Designing a minibinder against a HIT domain-containing protein

The chemical problem at this site is a mixed surface, made mostly of loops, where greasy valine and leucine side chains lie among aspartates, a histidine and exposed backbone. Covering the greasy parts means bringing protein close to polar groups that are otherwise content in water. Our target is a HIT domain-containing protein, and our binder is a helical miniprotein of 73 residues.

The target sequence is: MCVFCNKINFILENELAGAFYDTSPVNKGHMLIIPKKHKVDYFDLSIEEKIAIDKLLQEGKQLLDEKYQPDAYNIGANCGVDAGQSILHCHIHLIPRYHGDMLEPKGGVRGVIPSKHAY

The starting binder is: NPVLSARELRRQLVRYLRRNGYGQLARQIPARIPRQYQNIMQQLLENLQRTESRRVRRRLIRQLRHVIARARQ

A model of the two together, with the target as the first chain:
């Protein structure tokens, strides 16, 4: 049933993790980084898997910088259904941001609860 | 694993919960699971069956409890 367990078309990869573009991107270049082994969320990862994912976050940023020249990034994960996790295989979002993509960007990830975004 | 029908999903969830000491939670599952919750409830069941970690199981049971509560509304 896990759609990420059989994902083999990674654009970046190492021994323990892989990265691919989100099919429902927030912005162009929105990347997902996942452990190759089935882990439910970030808190289920081993330290080695966290290191492997961080390396792909760095490589992903570098690739996205060259390809899309974004102005900023958000990094995040939904850990649990109450945080909006819809696929129970750990995936880290790397979301490129572009000047003007939001009227009032101050707040950033606070916007996971929309009424709390502004402060 | 194949997508379960709503009826089969409910049957397997109830069986799992009863066998693992969550009989009260099993009784809270609606007779007909709304379509919008069927996919996530099946994923929760599969992960509960897969994990050997008591910590992960407790987190998944907590999540399942909240999904069941929403499905009852």
């Amino acid at each position: 049933m896990c759609v990420f367990c059989n994902k083999i078309n990674f654009i970046l990869e190492n021994e323990l993790a892989g990265a691919f573009y989100d099919t429902s991107p927030v912005n162009k270049g929105h990347m997902l980084i996942i452990p190759k082994k089935h882990k439910v969320d970030y808190f289920d990862l081993s330290i080695e898997e966290k290191i492997a994912i961080d390396k792909l976050l760095q490589e992903g940023k570098q690739l996205l910088d060259e390809k899309y020249q974004p102005d900023a990034y958000n990094i995040g994960a939904n850990c649990g259904v109450d945080a909006g996790q819809s696929i129970l295989h750990c995936h880290i979002h790397l979301i490129p941001r572009y000047h003007g993509d939001m009227l009032e960007p101050k707040g950033g990830v606070r916007g996971v609860i929309p009424s709390k975004h502004a402060y | 694993n194949p997508v379960l029908s709503a009826r089969e999903l409910r049957r397997q969830l109830v069986r799992y919960l009863r066998r693992n000491g969550y009989g009260q939670l099993a009784r809270q599952i609606p007779a007909r699971i709304p379509r919008q919750y069927q996919n996530i409830m099946q994923q929760l069941l599969e992960n509960l069956q897969r994990t050997e970690s008591r910590r992960v199981r407790r987190r998944l049971i907590r999540q399942l409890r909240h999904v069941i509560a929403r499905a009852r509304q």

Every structure and outcome here is computed, so take them as plausible predictions that no experiment has checked.

At the outset, the binder's third helix lies against the target's Leu88, Val81, Val40 and His38. Its fourth helix also meets Val81 and forms salt bridges to the target's Asp41 and Asp82. A script chooses the edits, always applying them to the best design so far, and every edit names a binder residue.

Design 1. The Ile40Met variant has a predicted target affinity similar to that of the starting design. On the binder's third helix, isoleucine rests against the target's Val81 and Leu88. Methionine, longer and more flexible, keeps both and also reaches the target's Ser86. Either side chain seems able to cover this greasy patch, and the extra reach brings no clear gain. We keep the starting design.

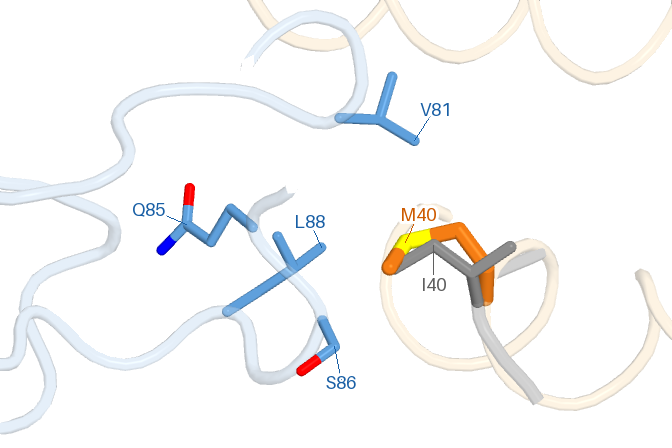
Ile40Met is shown with the target's Val81, Gln85, Ser86 and Leu88, with the old side chain gray, the new one orange and target residues blue, as in all the close-ups. The close-ups each come from a single predicted structure, whose polar contacts are dashed; the discussion ignores those that don't recur across predictions.

Design 2. Carrying Gln42Asp, the binder probably binds about as well as the best design so far. The glutamine, on the third helix, only grazes the target's Met1, and the shorter aspartate makes no lasting contact. There appears to be little to lose at this peripheral position, and the edit is not kept.

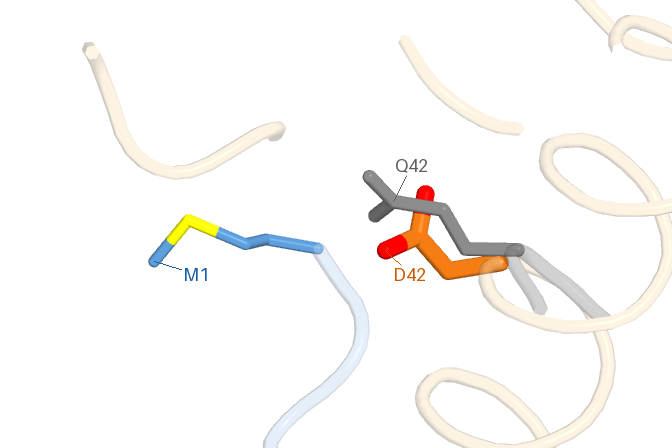
Gln42Asp is shown near the target's Met1.

Design 3. Where Leu60Ala is made, predicted affinity falls sharply. This leucine on the fourth helix only brushes the target's Val40, yet with alanine the model finds no reliable bound arrangement. So light a contact hardly explains the loss. Perhaps the leucine also supports the packing of the binder's own helices, and it stays in place.

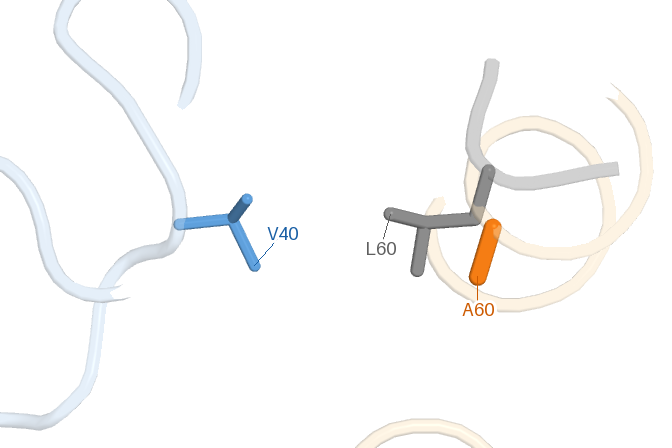
Leu60Ala is shown beside the target's Val40.

Design 4. If the binder takes on Gln42Arg, Gln63Phe, His66Leu and Val67Glu, its engagement with the target will likely be severely impaired. Position 42 is peripheral, but the others form a row on the fourth helix. There, Gln63 hydrogen-bonds to the backbone of the target's Val81, His66 bonds to its Asp82, and Val67 leans on Val81. Phenylalanine and leucine side chains cannot make those bonds, and glutamate brings charge to a greasy contact. Any of these could explain why the complex becomes uncertain, and none is kept.

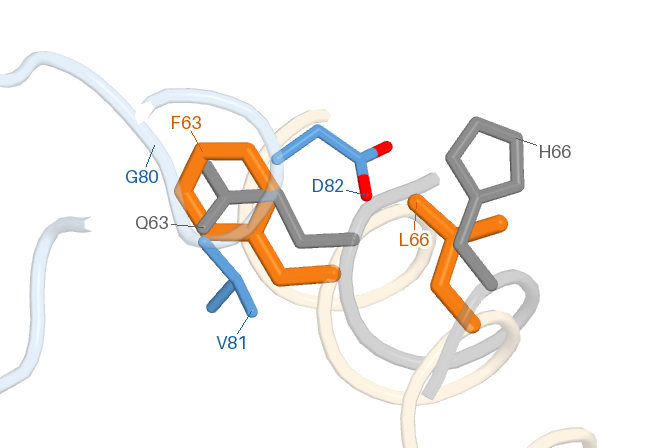
Gln63Phe and His66Leu are shown with the target's Gly80, Val81 and Asp82.

Design 5. The variant with Asn47Ser, Arg50Met and Gln63Asn has lower predicted affinity than the best design so far. On the third helix, Asn47 hydrogen-bonds to the target's His38 and touches its Val40, while Arg50 lies against His38. Serine may be too short to replace the asparagine, and position 63 is shortened too. With no trustworthy model of the complex, we cannot divide the blame, and we drop all three.

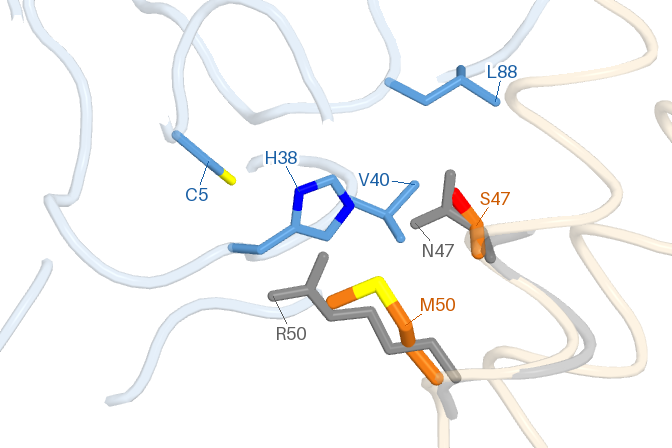
Asn47Ser and Arg50Met are shown with the target's Cys5, His38, Val40 and Leu88.

Design 6. Carrying Asn1Met, Gln43Glu, Leu44Arg and Arg70Leu, the binder is probably far weaker than the best design so far. Its Asn1 is marginal, but its Gln43 hydrogen-bonds to the backbone of the target's Ser86 and Leu88, its Leu44 packs against Leu88, and its Arg70 pairs with Asp82. The edits remove an amide donor, put charge against a leucine and take away a salt bridge. Each is a plausible reason why no convincing complex emerges, and the set is discarded.

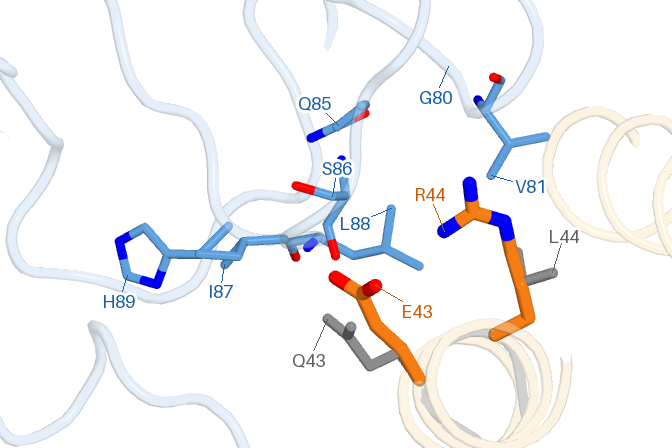
Gln43Glu and Leu44Arg are overlaid on the earlier design's pose, with target residues including Val81, Ser86 and Leu88.

Design 7. Where Leu44Ser is made, the binder's expected affinity drops steeply. Here we see position 44 of the third helix on its own. A leucine that meets the target's Leu88 becomes a small polar residue, and the model can no longer place the binder with confidence. I infer that this spot needs well-fitted hydrophobic packing, so leucine remains.

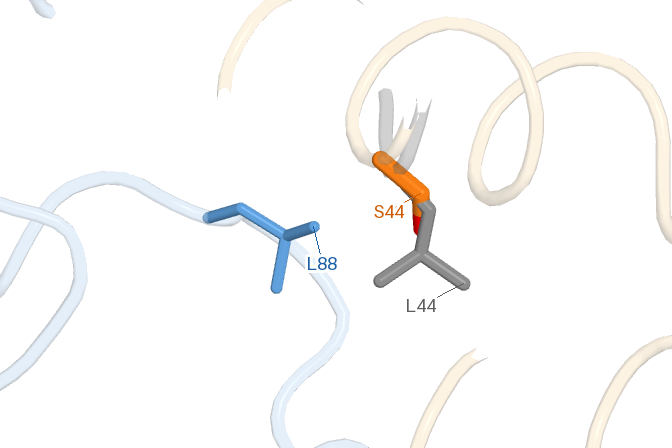
Leu44Ser is shown facing the target's Leu88.

Design 8. If the binder takes on Val3Leu, Asn39Trp, Arg50Ser and His66Arg, its engagement will likely be impaired. Its Val3, in the opening loop, touches the target's Met1, and its Asn39, on the third helix, skims Met1 and Ser86. Serine at 50 would offer the target's His38 less cover, although arginine at 66 could in principle suit Asp82. The bound arrangement is too uncertain to tell us which edit matters, and we keep none.

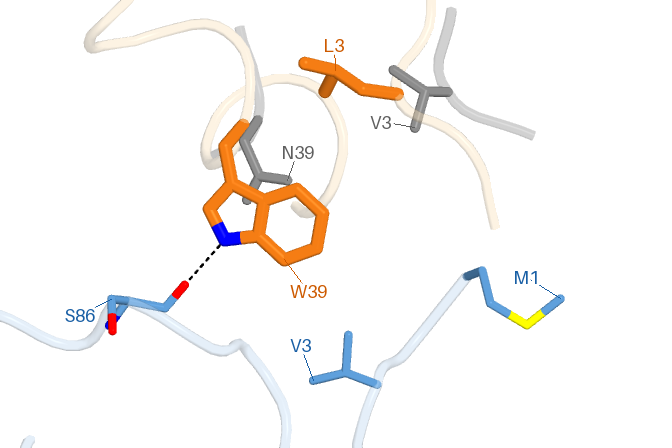
Asn39Trp and Val3Leu are shown with the target's Met1, Val3 and Ser86.

Design 9. The variant with Asn39Pro, Ile40Thr and Arg50Thr has lower predicted affinity than the best design so far. Proline may disturb the third helix, while the threonines would offer less hydrocarbon to the target's Val81 and Leu88 at position 40, and to its His38 at position 50. These remain guesses, since no dependable complex is predicted. The starting design still stands.

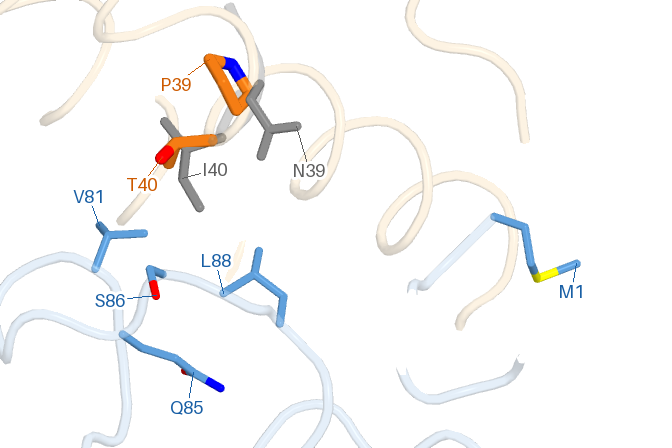
Ile40Thr and Asn39Pro are shown with the target's Met1, Val81, Gln85, Ser86 and Leu88.

Design 10. Carrying Gln42Ile, Gln43Trp and Arg59Tyr, the binder is probably much weaker than the best design so far. Position 42 has little contact to give up. Tryptophan, however, cannot reproduce the way the binder's Gln43 bonds to the target's backbone, and tyrosine lacks the charge that pairs Arg59, on the fourth helix, with the target's Asp41. Either loss might be why the binder finds no settled position, and the edits are dropped.

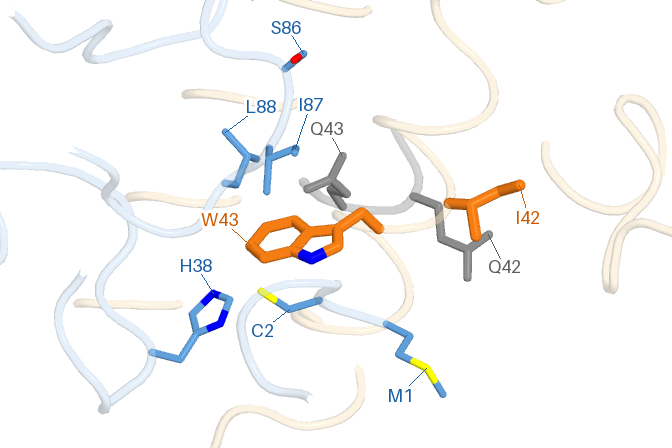
Gln43Trp and Gln42Ile are shown with target residues including Met1, His38, Ser86 and Leu88.

Design 11. Where Leu44Trp is made, predicted affinity plunges. Tryptophan is amply hydrophobic, yet the leucine's contact with the target's Leu88 gives way to an unresolved complex. Together with the serine result, this suggests that size and shape matter here as well as greasiness. Leucine is retained.

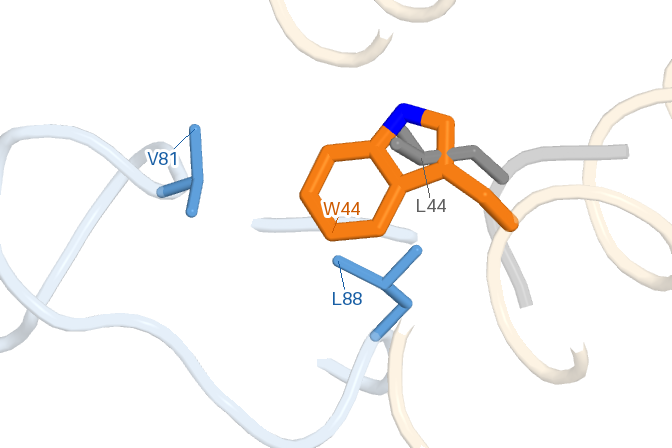
Leu44Trp is shown with the target's Val81 and Leu88.

Design 12. If the binder takes on Val56Thr, its engagement will likely be enhanced. The valine, on the fourth helix, sits just within reach of the target's Val40 and Asp44. Threonine has nearly the same shape, but trades a methyl for a hydroxyl, which hydrogen-bonds to Asp44. Giving that carboxylate a partner without adding bulk is the likely source of the gain. This becomes the best design so far.

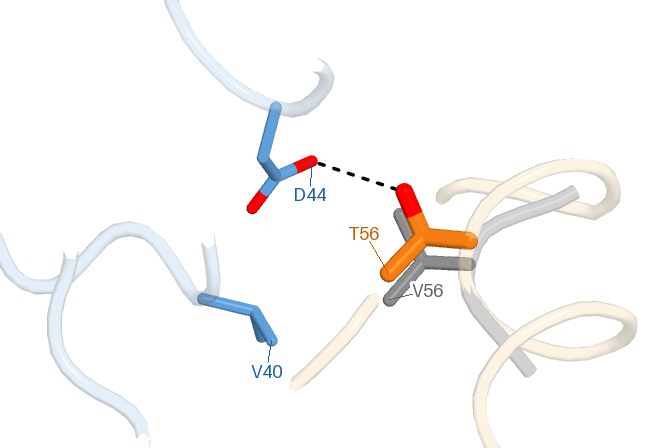
Val56Thr is shown with the target's Val40 and Asp44.

Design 13. The variant with Tyr16Trp, Tyr37His, Ile40Met and Gln63Asp has higher predicted affinity than the best design so far. Positions 16 and 37, on the first and third helices, make no steady contact with the target before or after. Methionine again adds the target's Ser86 to Val81 and Leu88, though earlier it made little difference alone. Aspartate keeps the glutamine's packing against the target's Gly80 and Val81 and its backbone hydrogen bond, but brings a negative charge close to Asp82. Meanwhile, the binder's Thr56 settles against the target's Val40 and Asp44. The contacts do not single out a cause, and all four edits go forward.

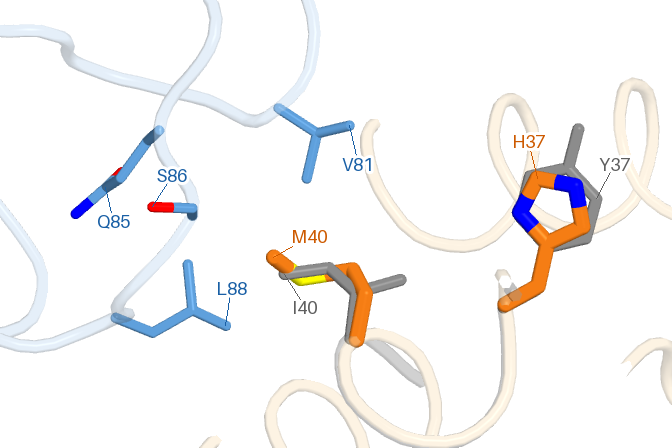
Ile40Met and Tyr37His are shown with the target's Val81, Gln85, Ser86 and Leu88.

Design 14. Carrying Gln43Arg, Glu46Arg, Asn47Gln and Arg50Glu, the binder is probably far weaker than the best design so far. These edits rework the third helix, where Glu46 touches the target's Met1, Gln43 bonds to its backbone, and Asn47 and Arg50 meet its His38. Two charges are reversed and both hydrogen-bonding residues grow longer. Such bonds depend on exact reach, which may be why no clear complex is found. Nothing is kept.

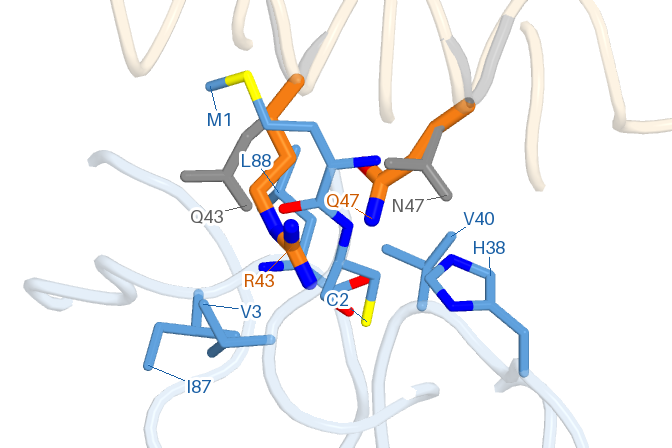
Gln43Arg and Asn47Gln are overlaid on the earlier design's pose, with target residues including Met1, His38, Val40 and Leu88.

Design 15. Where Val3Ala, Thr56Arg, Arg59Tyr and Leu60Ile are made, expected affinity falls a long way. The binder's Val3 and Leu60 make only light contacts, but its Thr56 bonds to the target's Asp44, and its Arg59 now pairs with both Asp41 and Asp44. Moving the positive charge from 59 to 56 does not appear to compensate, though the other edits may contribute and the binder's placement is unreliable. We discard the set.

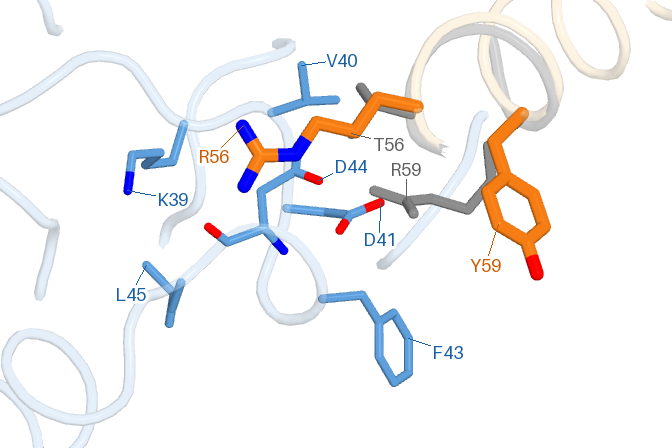
Arg59Tyr and Thr56Arg are overlaid on the earlier design's pose, with target residues including Val40, Asp41 and Asp44.

Design 16. If the binder takes on Met40Tyr, Glu46Leu and Arg50Gln, its engagement will likely be greatly impaired. Tyrosine still meets the target's Val81, Ser86 and Leu88, and leucine still meets its Met1, while glutamine keeps only a faint touch on His38. These modest changes do not account well for so large a loss. A rigid ring may fit poorly at 40, or His38 may need more cover. The edits are left behind.

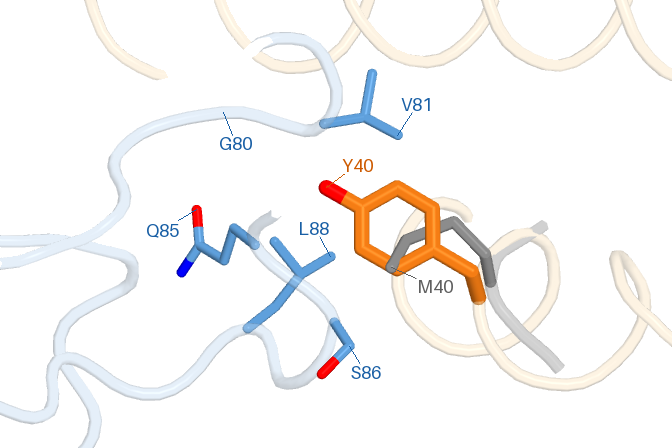
Met40Tyr is shown with the target's Gly80, Val81, Gln85, Ser86 and Leu88.

Design 17. The variant with Asn1Gln, Arg50Met and His66Ser has higher predicted affinity than the best design so far. Position 1 still only grazes the target's Met1. Methionine covers the target's His38 as arginine did, but without the charge, and serine keeps the hydrogen bond to Asp82 while giving up histidine's packing. Elsewhere, the binder's Leu60 now rests against the target's Val40, and its Asp63 no longer sits close to Asp82. Easing that repulsion may help, but no single edit can take the credit. Notice that Arg50Met also appeared in design 5, with different companions and the opposite outcome. All three edits are carried forward.

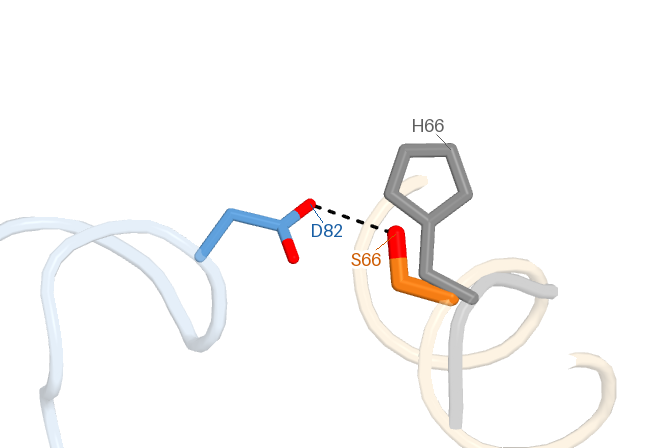
His66Ser is shown with the target's Asp82.

Design 18. Carrying Leu44Gln, Glu46Met, Asn47Ser and Leu60Glu, the binder is probably much weaker than the best design so far. Its Glu46 is by now marginal, but the two leucines cover the target's Leu88 and Val40, and Asn47 touches both while bonding to His38. Making the leucines polar and shortening the asparagine plausibly dismantles the hydrophobic center of the interface. No credible complex is predicted, and the edits are not kept.

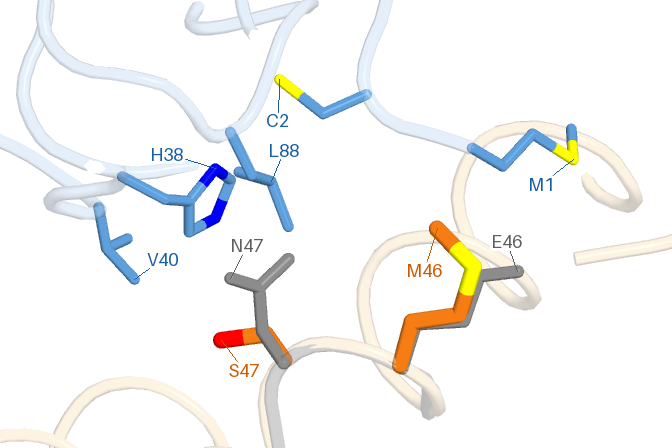
Asn47Ser and Glu46Met are overlaid on the earlier design's pose, with target residues including Met1, His38, Val40 and Leu88.

The best design overall is design 17, which carries Asn1Gln, Tyr16Trp, Tyr37His, Ile40Met, Arg50Met, Val56Thr, Gln63Asp and His66Ser. It is predicted to bind far better than the start, and its interface is modelled with confidence.

Its sequence is: QPVLSARELRRQLVRWLRRNGYGQLARQIPARIPRQHQNMMQQLLENLQMTESRRTRRRLIRDLRSVIARARQ

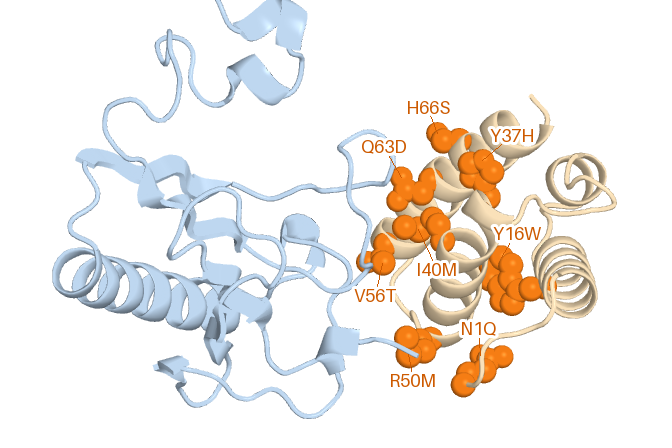
The final complex is shown with the target pale blue, the binder pale orange and the side chains that differ from the start as orange spheres.

So what does this target want? The predictions favor medium-sized hydrophobic side chains over its Val40, Val81 and Leu88. In the binder, that means leucine at 44 and 60, methionine or isoleucine at 40, and valine at 67. The evidence is firmest for the leucines, since shrinking either one, or putting tryptophan at 44, is enough to cause a large predicted loss.

Around that center, the predictions favor polar groups with the right reach. The binder's Gln43 bonds to the backbone of the target's Ser86 and Leu88, and its Asn47 bonds to His38, which methionine or arginine at 50 also covers. Glutamine or aspartate at 63 meets the backbone of the target's Val81. The target's Asp41 and Asp44 are served by the binder's Arg59 and Thr56, and its Asp82 by Ser66 and Arg70. Of these polar residues, only Thr56 is tested alone, and it gives the one predicted gain we can assign to a single edit.

The predictions argue against charged or polar replacements in the greasy center, large rings where a leucine fits, and the loss of the hydrogen bonds and salt bridges around it, although much of that evidence comes from edits made in groups.